The starting design was an antibody Fv seated against the C-terminal helix of its target, the PTS sugar transporter subunit IIB from Bacillota. Every structure and every change in binding described here was predicted by computation, and none was measured.

Target sequence: MNILLCCSAGMSTSLLVSKMKRCAAEQKLDYHIWAVPIDAVSREINNADVLLLGPQVRYMFNEFKNLGEEKGVPVIVIDTVQYGKMNGREVLLTAEQLYQDK

Starting design: VH: EVQLVQSGAEVKKPGASVKVSCKASGYTYTVQFIHWVRQAPGQGLEWIGYIITGLGLTTYRRKFQGRVTMTADTSTSTVYMELSSLRSEDTAVYYCARKKVRGLIPGFAYWGQGTLVTVSS VL: DVQVTQSPSSLSASVGDRVTITCRSSQSLVHKNGKKRLSWYLHKPGKAPQLLIYEASNRLSGVPDRFSGSGSGTDFTLTISSLQPEDFATYYCQQSRYSPRTFGQGTKVEIK

Binder residues carry H: for the heavy chain or L: for the light chain, and target residues have no prefix. Numbering runs sequentially along each chain, not by an antibody scheme.

CDR-H1 lay along the helix, with H:Y29 against L93, H:F33 against Q97, L98 and D101, and the backbones of H:V31 and H:F33 hydrogen-bonded to Q97. CDR-H2 reached the neighbouring I76 and D79, while CDR-H3 gathered around the stretch from E96 to D101. The light chain met the very end of the target, from Y99 to K102, mostly through polar contacts. Each step was compared with the baseline, meaning the best design up to that point.

The first step was H:L104K, in CDR-H3. With this mutation present, the binder's hold on the target was predicted to loosen. The leucine had rested against Y31, E96 and Y99, where tyrosine rings and the carbon stem of a glutamate offer a surface suited to a nonpolar side chain. Lysine is unbranched and ends in a charge that is costly to shield from water, a cost that the nearby E96 perhaps did not repay. The variant could not be placed reliably on the target, so that reading rests on the old contacts. The starting design remained the baseline.

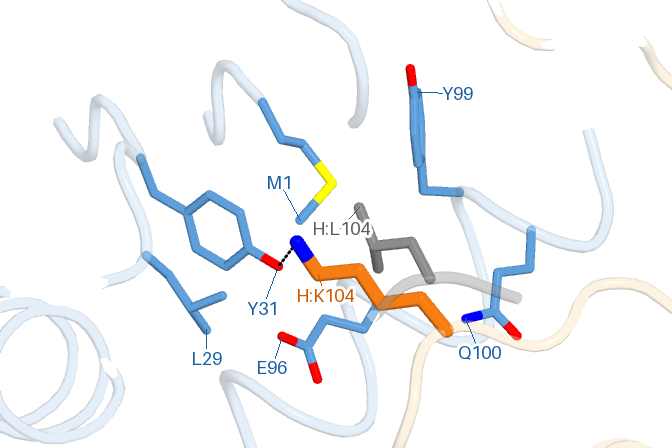
H:L104K beside target Y31, E96, Y99 and Q100, with the old side chain in gray, the new one in orange and target residues in blue. Only one of the repeated predictions is pictured each time, with dashes for its possible hydrogen bonds; the description keeps to bonds found in a majority of the models.

When L:H31Y/L:K32R was introduced into CDR-L1, predicted binding was weakened. L:H31 had leaned on the terminal K102, and L:K32 had only grazed K71. Both replacements are bulkier and may have crowded this edge of the interface, but there was no dependable model of the variant to check. This step alone could not divide the loss between the two mutations, and neither was kept.

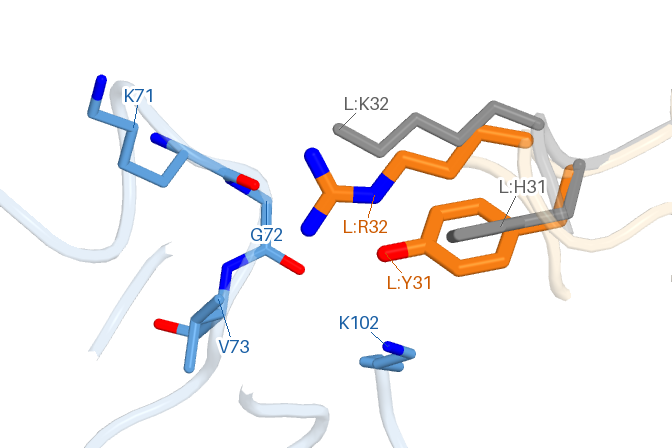
L:H31Y/L:K32R laid onto the earlier design's pose, near target K71, G72, V73 and K102.

For H:L57I/L:R101K, predicted affinity was improved. H:L57, in CDR-H2, had no lasting contact with the target, and neither did the isoleucine. In CDR-L3, L:R101 had formed a salt bridge with D101 and a hydrogen bond to its backbone, whereas the lysine merely brushed that residue. The contacts therefore did not explain the gain, and neither mutation could be credited separately. Both entered the baseline.

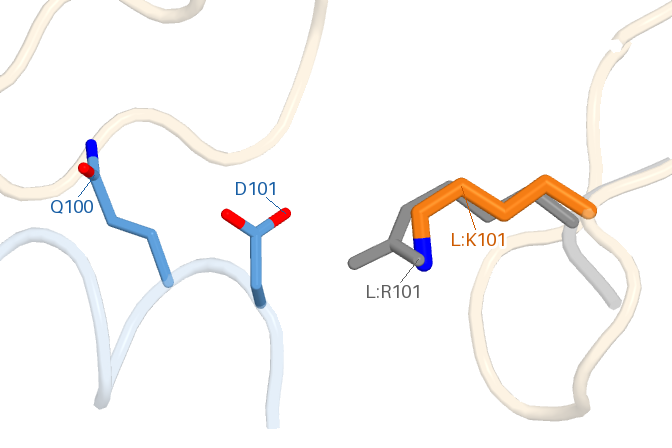
L:R101K beside target Q100 and D101.

The next step tried L:K32R alone, and the modelled hold on the target loosened. In the new baseline, this lysine donated a hydrogen bond to the backbone of K71. Arginine keeps the positive charge but spreads it over a broad, flat group with different bonding geometry, which may have suited that backbone less well. Its own placement was uncertain. The result suggested that L:K32R had contributed to the earlier paired loss, without clearing L:H31Y. The lysine stayed.

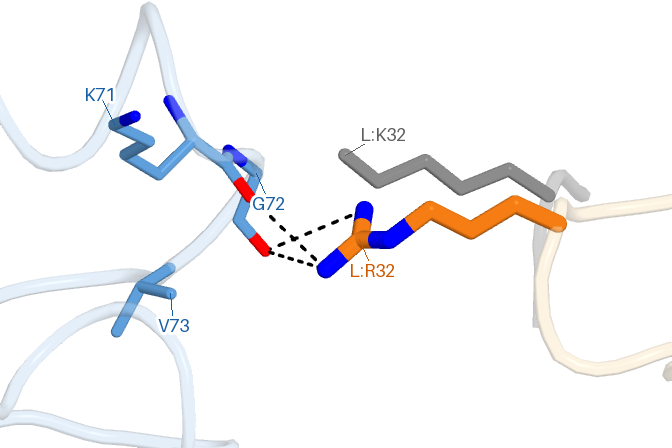
L:K32R near target K71, G72 and V73.

When H:Q32S was made in CDR-H1, binding was computed to weaken. The glutamine had only a glancing contact with Q97, but it sat between H:V31 and H:F33, whose backbones both bonded to that residue. One possible reading is that its side chain helped hold the loop in shape, a job the much shorter serine could not do. No trustworthy complex emerged to test that idea, and the mutation was dropped.

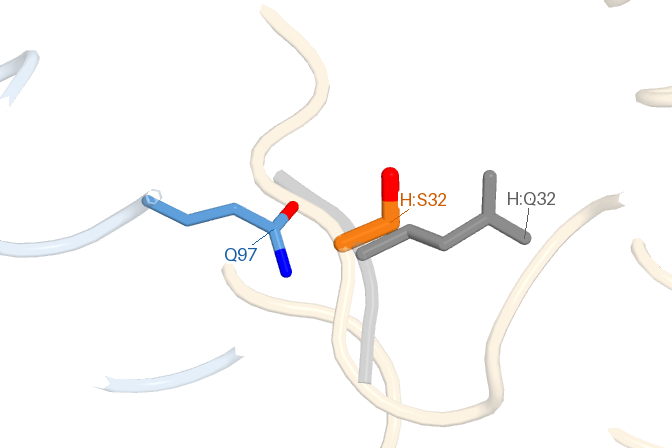
H:Q32S next to target Q97.

Predicted affinity for H:P106V, in CDR-H3, came out improved. Proline and valine each just skimmed Q100, so no new contact at this position accounted for the difference. Replacing proline frees a constrained backbone angle and restores an amide hydrogen, which might have let the loop settle more comfortably next to H:I105, a backbone partner of Q100. The valine was carried forward.

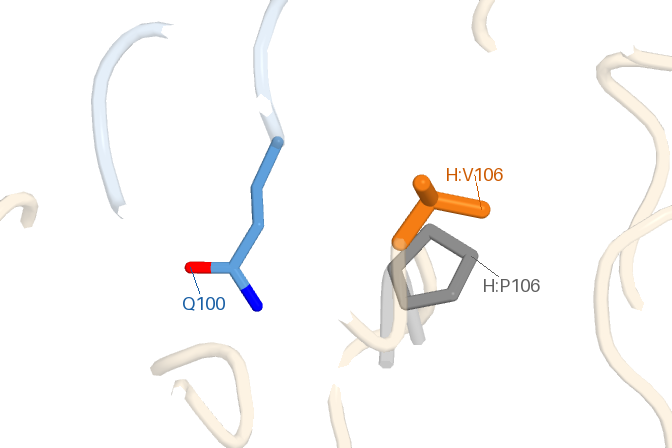
H:P106V next to target Q100.

With H:Q32T in place, the binder's hold was predicted to loosen sharply. The glutamine's contact with Q97 had still been marginal, and the threonine variant had no clear binding position. Threonine is short and branches close to the backbone, so it can neither reach as far as glutamine nor fill the same space. As with serine, a disturbance of the loop seemed likelier than the loss of a direct contact. The baseline was unchanged.

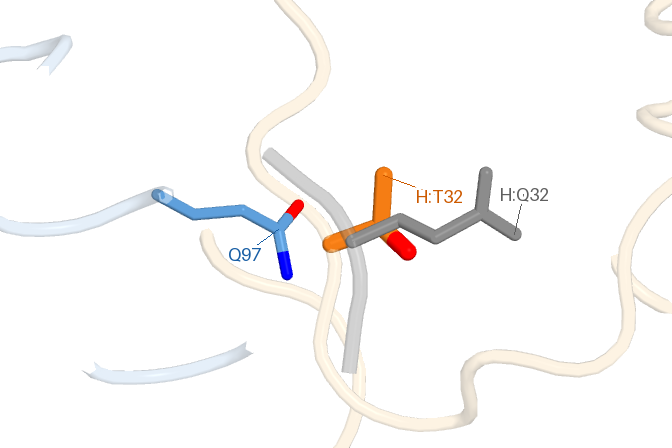
H:Q32T next to target Q97.

When H:K100P/H:L104D was introduced into CDR-H3, predicted binding was greatly weakened. H:K100 had bonded to Q100 through its backbone, and proline both restricts the backbone and removes its amide hydrogen. H:L104 lay against E96, Y99 and Q100 in this baseline, so aspartate would have replaced a nonpolar contact with a negative charge near the acidic E96. Either mutation could plausibly have done harm, but their effects were not separated and the new contacts could not be established. Both were discarded.

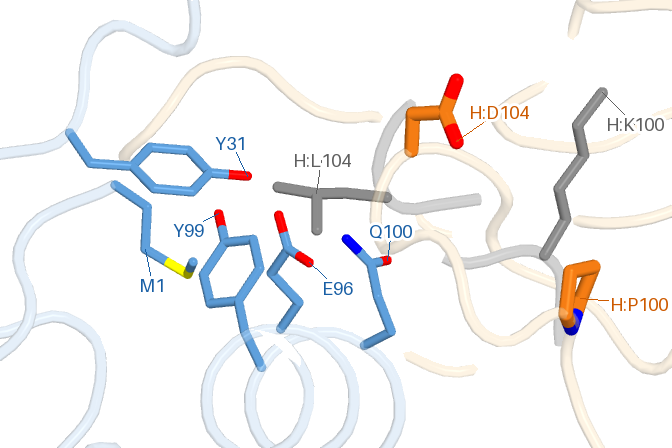
H:K100P/H:L104D with target Y31, E96, Y99 and Q100.

For H:Y29K, in CDR-H1, expected affinity was severely compromised. The tyrosine had covered L93, a hydrophobic side chain on the target helix. A broad ring can shelter a leucine in a way that a thin, flexible, charged lysine cannot, and losing that cover was a likely cause, although the variant's fit was unresolved. The tyrosine was retained.

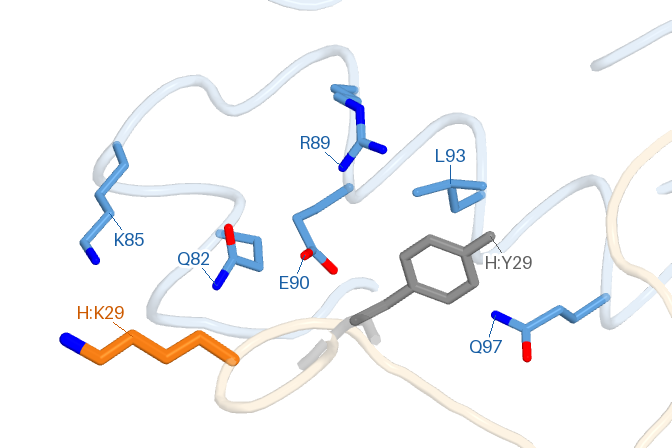
H:Y29K laid onto the earlier design's pose, near target R89, E90, L93 and Q97.

With H:Y50H/H:L104S present, the computed hold on the target became much looser. H:Y50, in CDR-H2, had lightly touched D101, while H:L104 still rested on E96, Y99 and Q100. The variant gave no reliable complex. Serine is too small and polar to replace a leucine's surface, which agreed with the other losses involving H:L104, but the shorter ring of H:H50 might also have mattered. Neither mutation was carried forward.

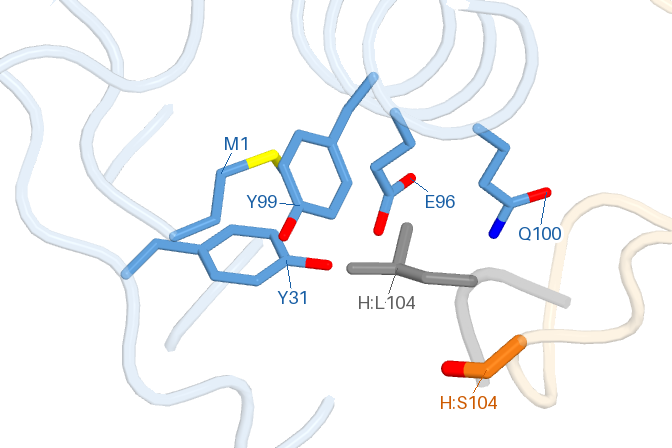
H:L104S with target Y31, E96, Y99 and Q100.

When H:K99Y was introduced into CDR-H3, predicted binding was improved. The lysine had lain against Q100, hydrogen-bonded to its backbone and formed a salt bridge with D101. Tyrosine kept only the close contact with Q100. Meanwhile L:K101 gained a salt bridge with D101 and a hydrogen bond to its backbone, so the target's aspartate still had a positive partner. The ring may have offered Q100 a better surface while easing the crowding of positive charges around D101. Looking only at the mutated residue would have missed this exchange between the chains. H:K99Y joined the baseline.

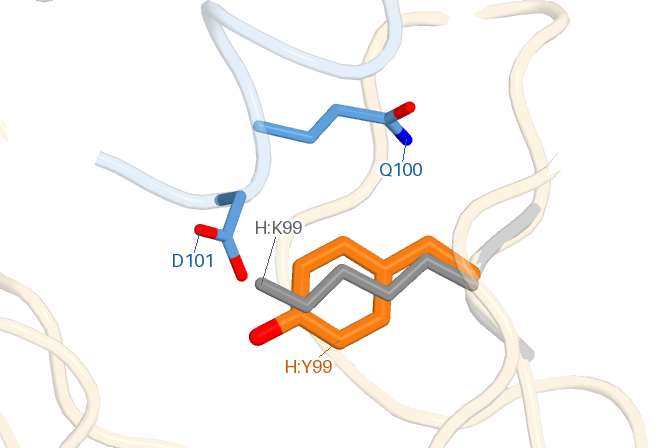
H:K99Y beside target Q100 and D101.

Modelled affinity for H:Y27D, in CDR-H1, was improved. Neither the tyrosine nor the aspartate made a persistent contact with the target, so the contacts offered no explanation. A longer-range attraction to the target's R89, or an effect on the loop's shape, was possible but not demonstrated. The aspartate was kept.

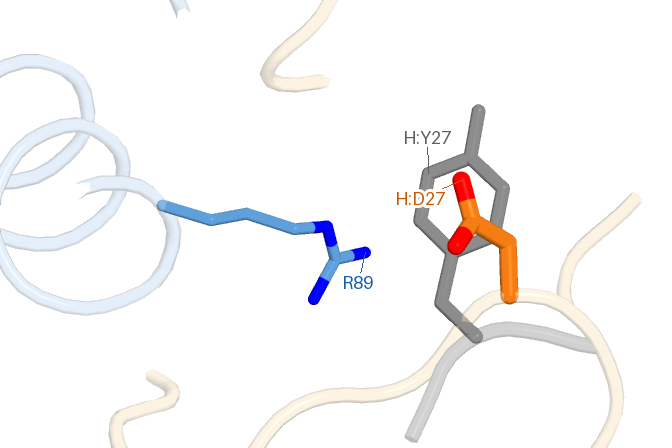
H:Y27D shown with target R89.

Once H:Q32H was present, the binder's hold was expected to loosen greatly. The glutamine still only grazed Q97, and the histidine variant could not be positioned with any certainty. Histidine is closer to glutamine in size than serine or threonine is, so lost bulk alone could not account for all three results. Together they suggested that the loop needed glutamine's particular combination of reach, flexibility and hydrogen bonding. The baseline kept H:Q32.

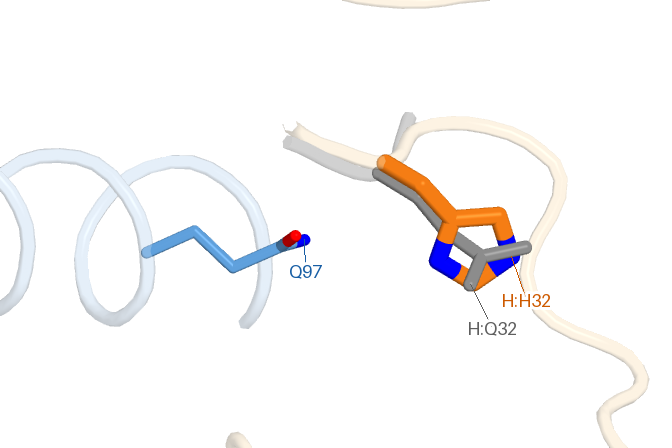
H:Q32H next to target Q97.

When H:Y99A/L:H31R was introduced, predicted binding was much weakened. H:A99 still contacted Q100, though with a methyl group in place of a ring. L:H31 had by now come to rest on G72, and the arginine bonded to the backbones of G72 and K102 while lying along K102. Elsewhere, H:L104 lost its contact with Q100 and picked up M1. Poorer packing around Q100 may have outweighed the added hydrogen bonds, or the arginine may have pulled the interface out of register; the step could not distinguish these. New hydrogen bonds were evidently no guarantee of a better prediction, and the pair was set aside.

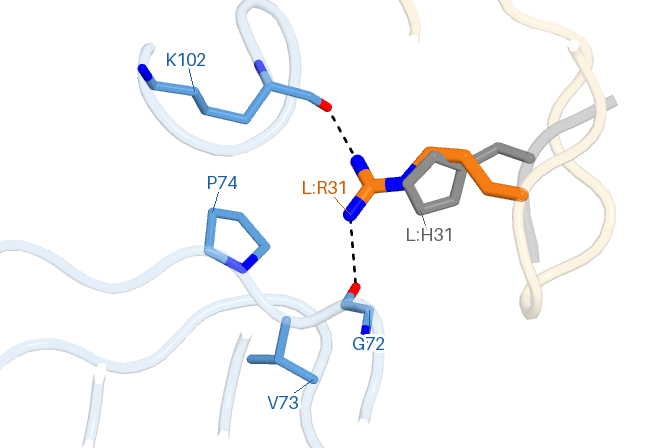
L:H31R near target G72, V73, P74 and K102.

For L:R37N, in CDR-L1, predicted affinity was heavily compromised. The arginine had stretched alongside K102 and hydrogen-bonded to the backbones of Q100, D101 and K102. The C-terminal end of a helix exposes carbonyl oxygens, making it a natural site for a long, positively charged donor. Asparagine is neutral and much shorter, so it probably could not cap that end, although its placement was not established. The arginine remained.

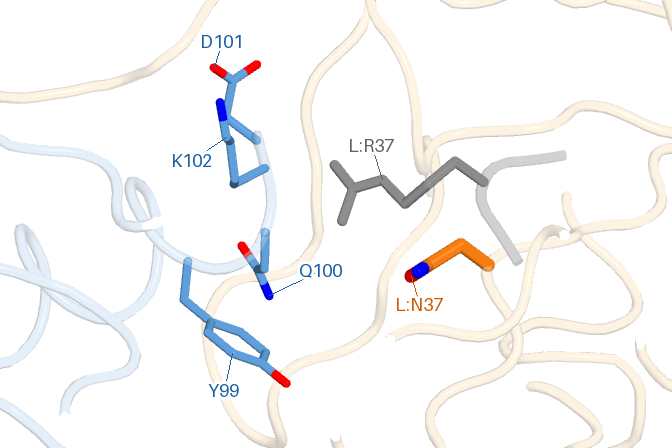
L:R37N with target Y99, Q100, D101 and K102.

The best design overall was thus the baseline reached with H:Y27D. It carried H:Y27D/H:L57I/H:K99Y/H:P106V/L:R101K and was predicted to bind far better than the starting design, with a confidently modelled interface.

Final design: VH: EVQLVQSGAEVKKPGASVKVSCKASGDTYTVQFIHWVRQAPGQGLEWIGYIITGLGITTYRRKFQGRVTMTADTSTSTVYMELSSLRSEDTAVYYCARYKVRGLIVGFAYWGQGTLVTVSS VL: DVQVTQSPSSLSASVGDRVTITCRSSQSLVHKNGKKRLSWYLHKPGKAPQLLIYEASNRLSGVPDRFSGSGSGTDFTLTISSLQPEDFATYYCQQSRYSPKTFGQGTKVEIK

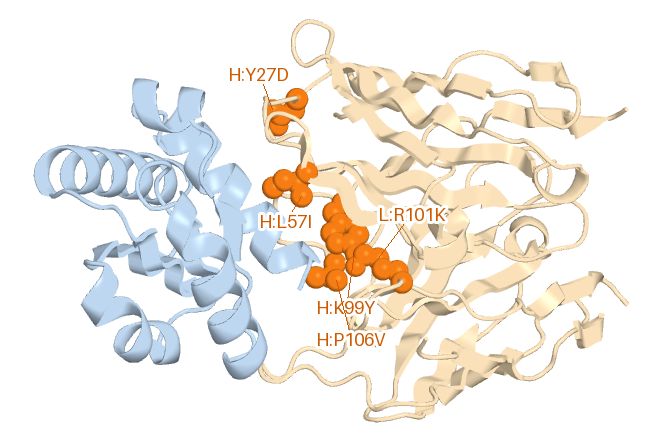
The whole final complex, with the target in pale blue, the binder in pale orange and the side chains that differ from the start as orange spheres.

The predictions favor a binder that follows the target's last helix and caps its end. Along the helix, they favor an aromatic ring at H:29 over L93 and a nonpolar side chain such as leucine at H:104 against E96, Y99 and Q100. At H:99, tyrosine against Q100 is preferred to lysine. At the tip, they favor the reach and charge of arginine at L:37, with lysine at L:32 to meet the backbone around E70 and K71.

The final model also showed H:F33 and H:V101 against the helix, H:L55 against I76 and D79, and H:Y50 hydrogen-bonded to D101, though none was tested alone. Binder backbone bonds joined CDR-H1 to E90 and Q97, and CDR-H3 to Q100, so loop shape probably matters alongside side-chain chemistry. That may be why glutamine at H:32, valine at H:106 and aspartate at H:27 are favored despite little or no direct contact. The predictions argue against charged or small polar residues on the nonpolar patches at H:29 and H:104, against shortening L:R37, and against assuming that a conservative swap or a lightly contacting position is safe to change.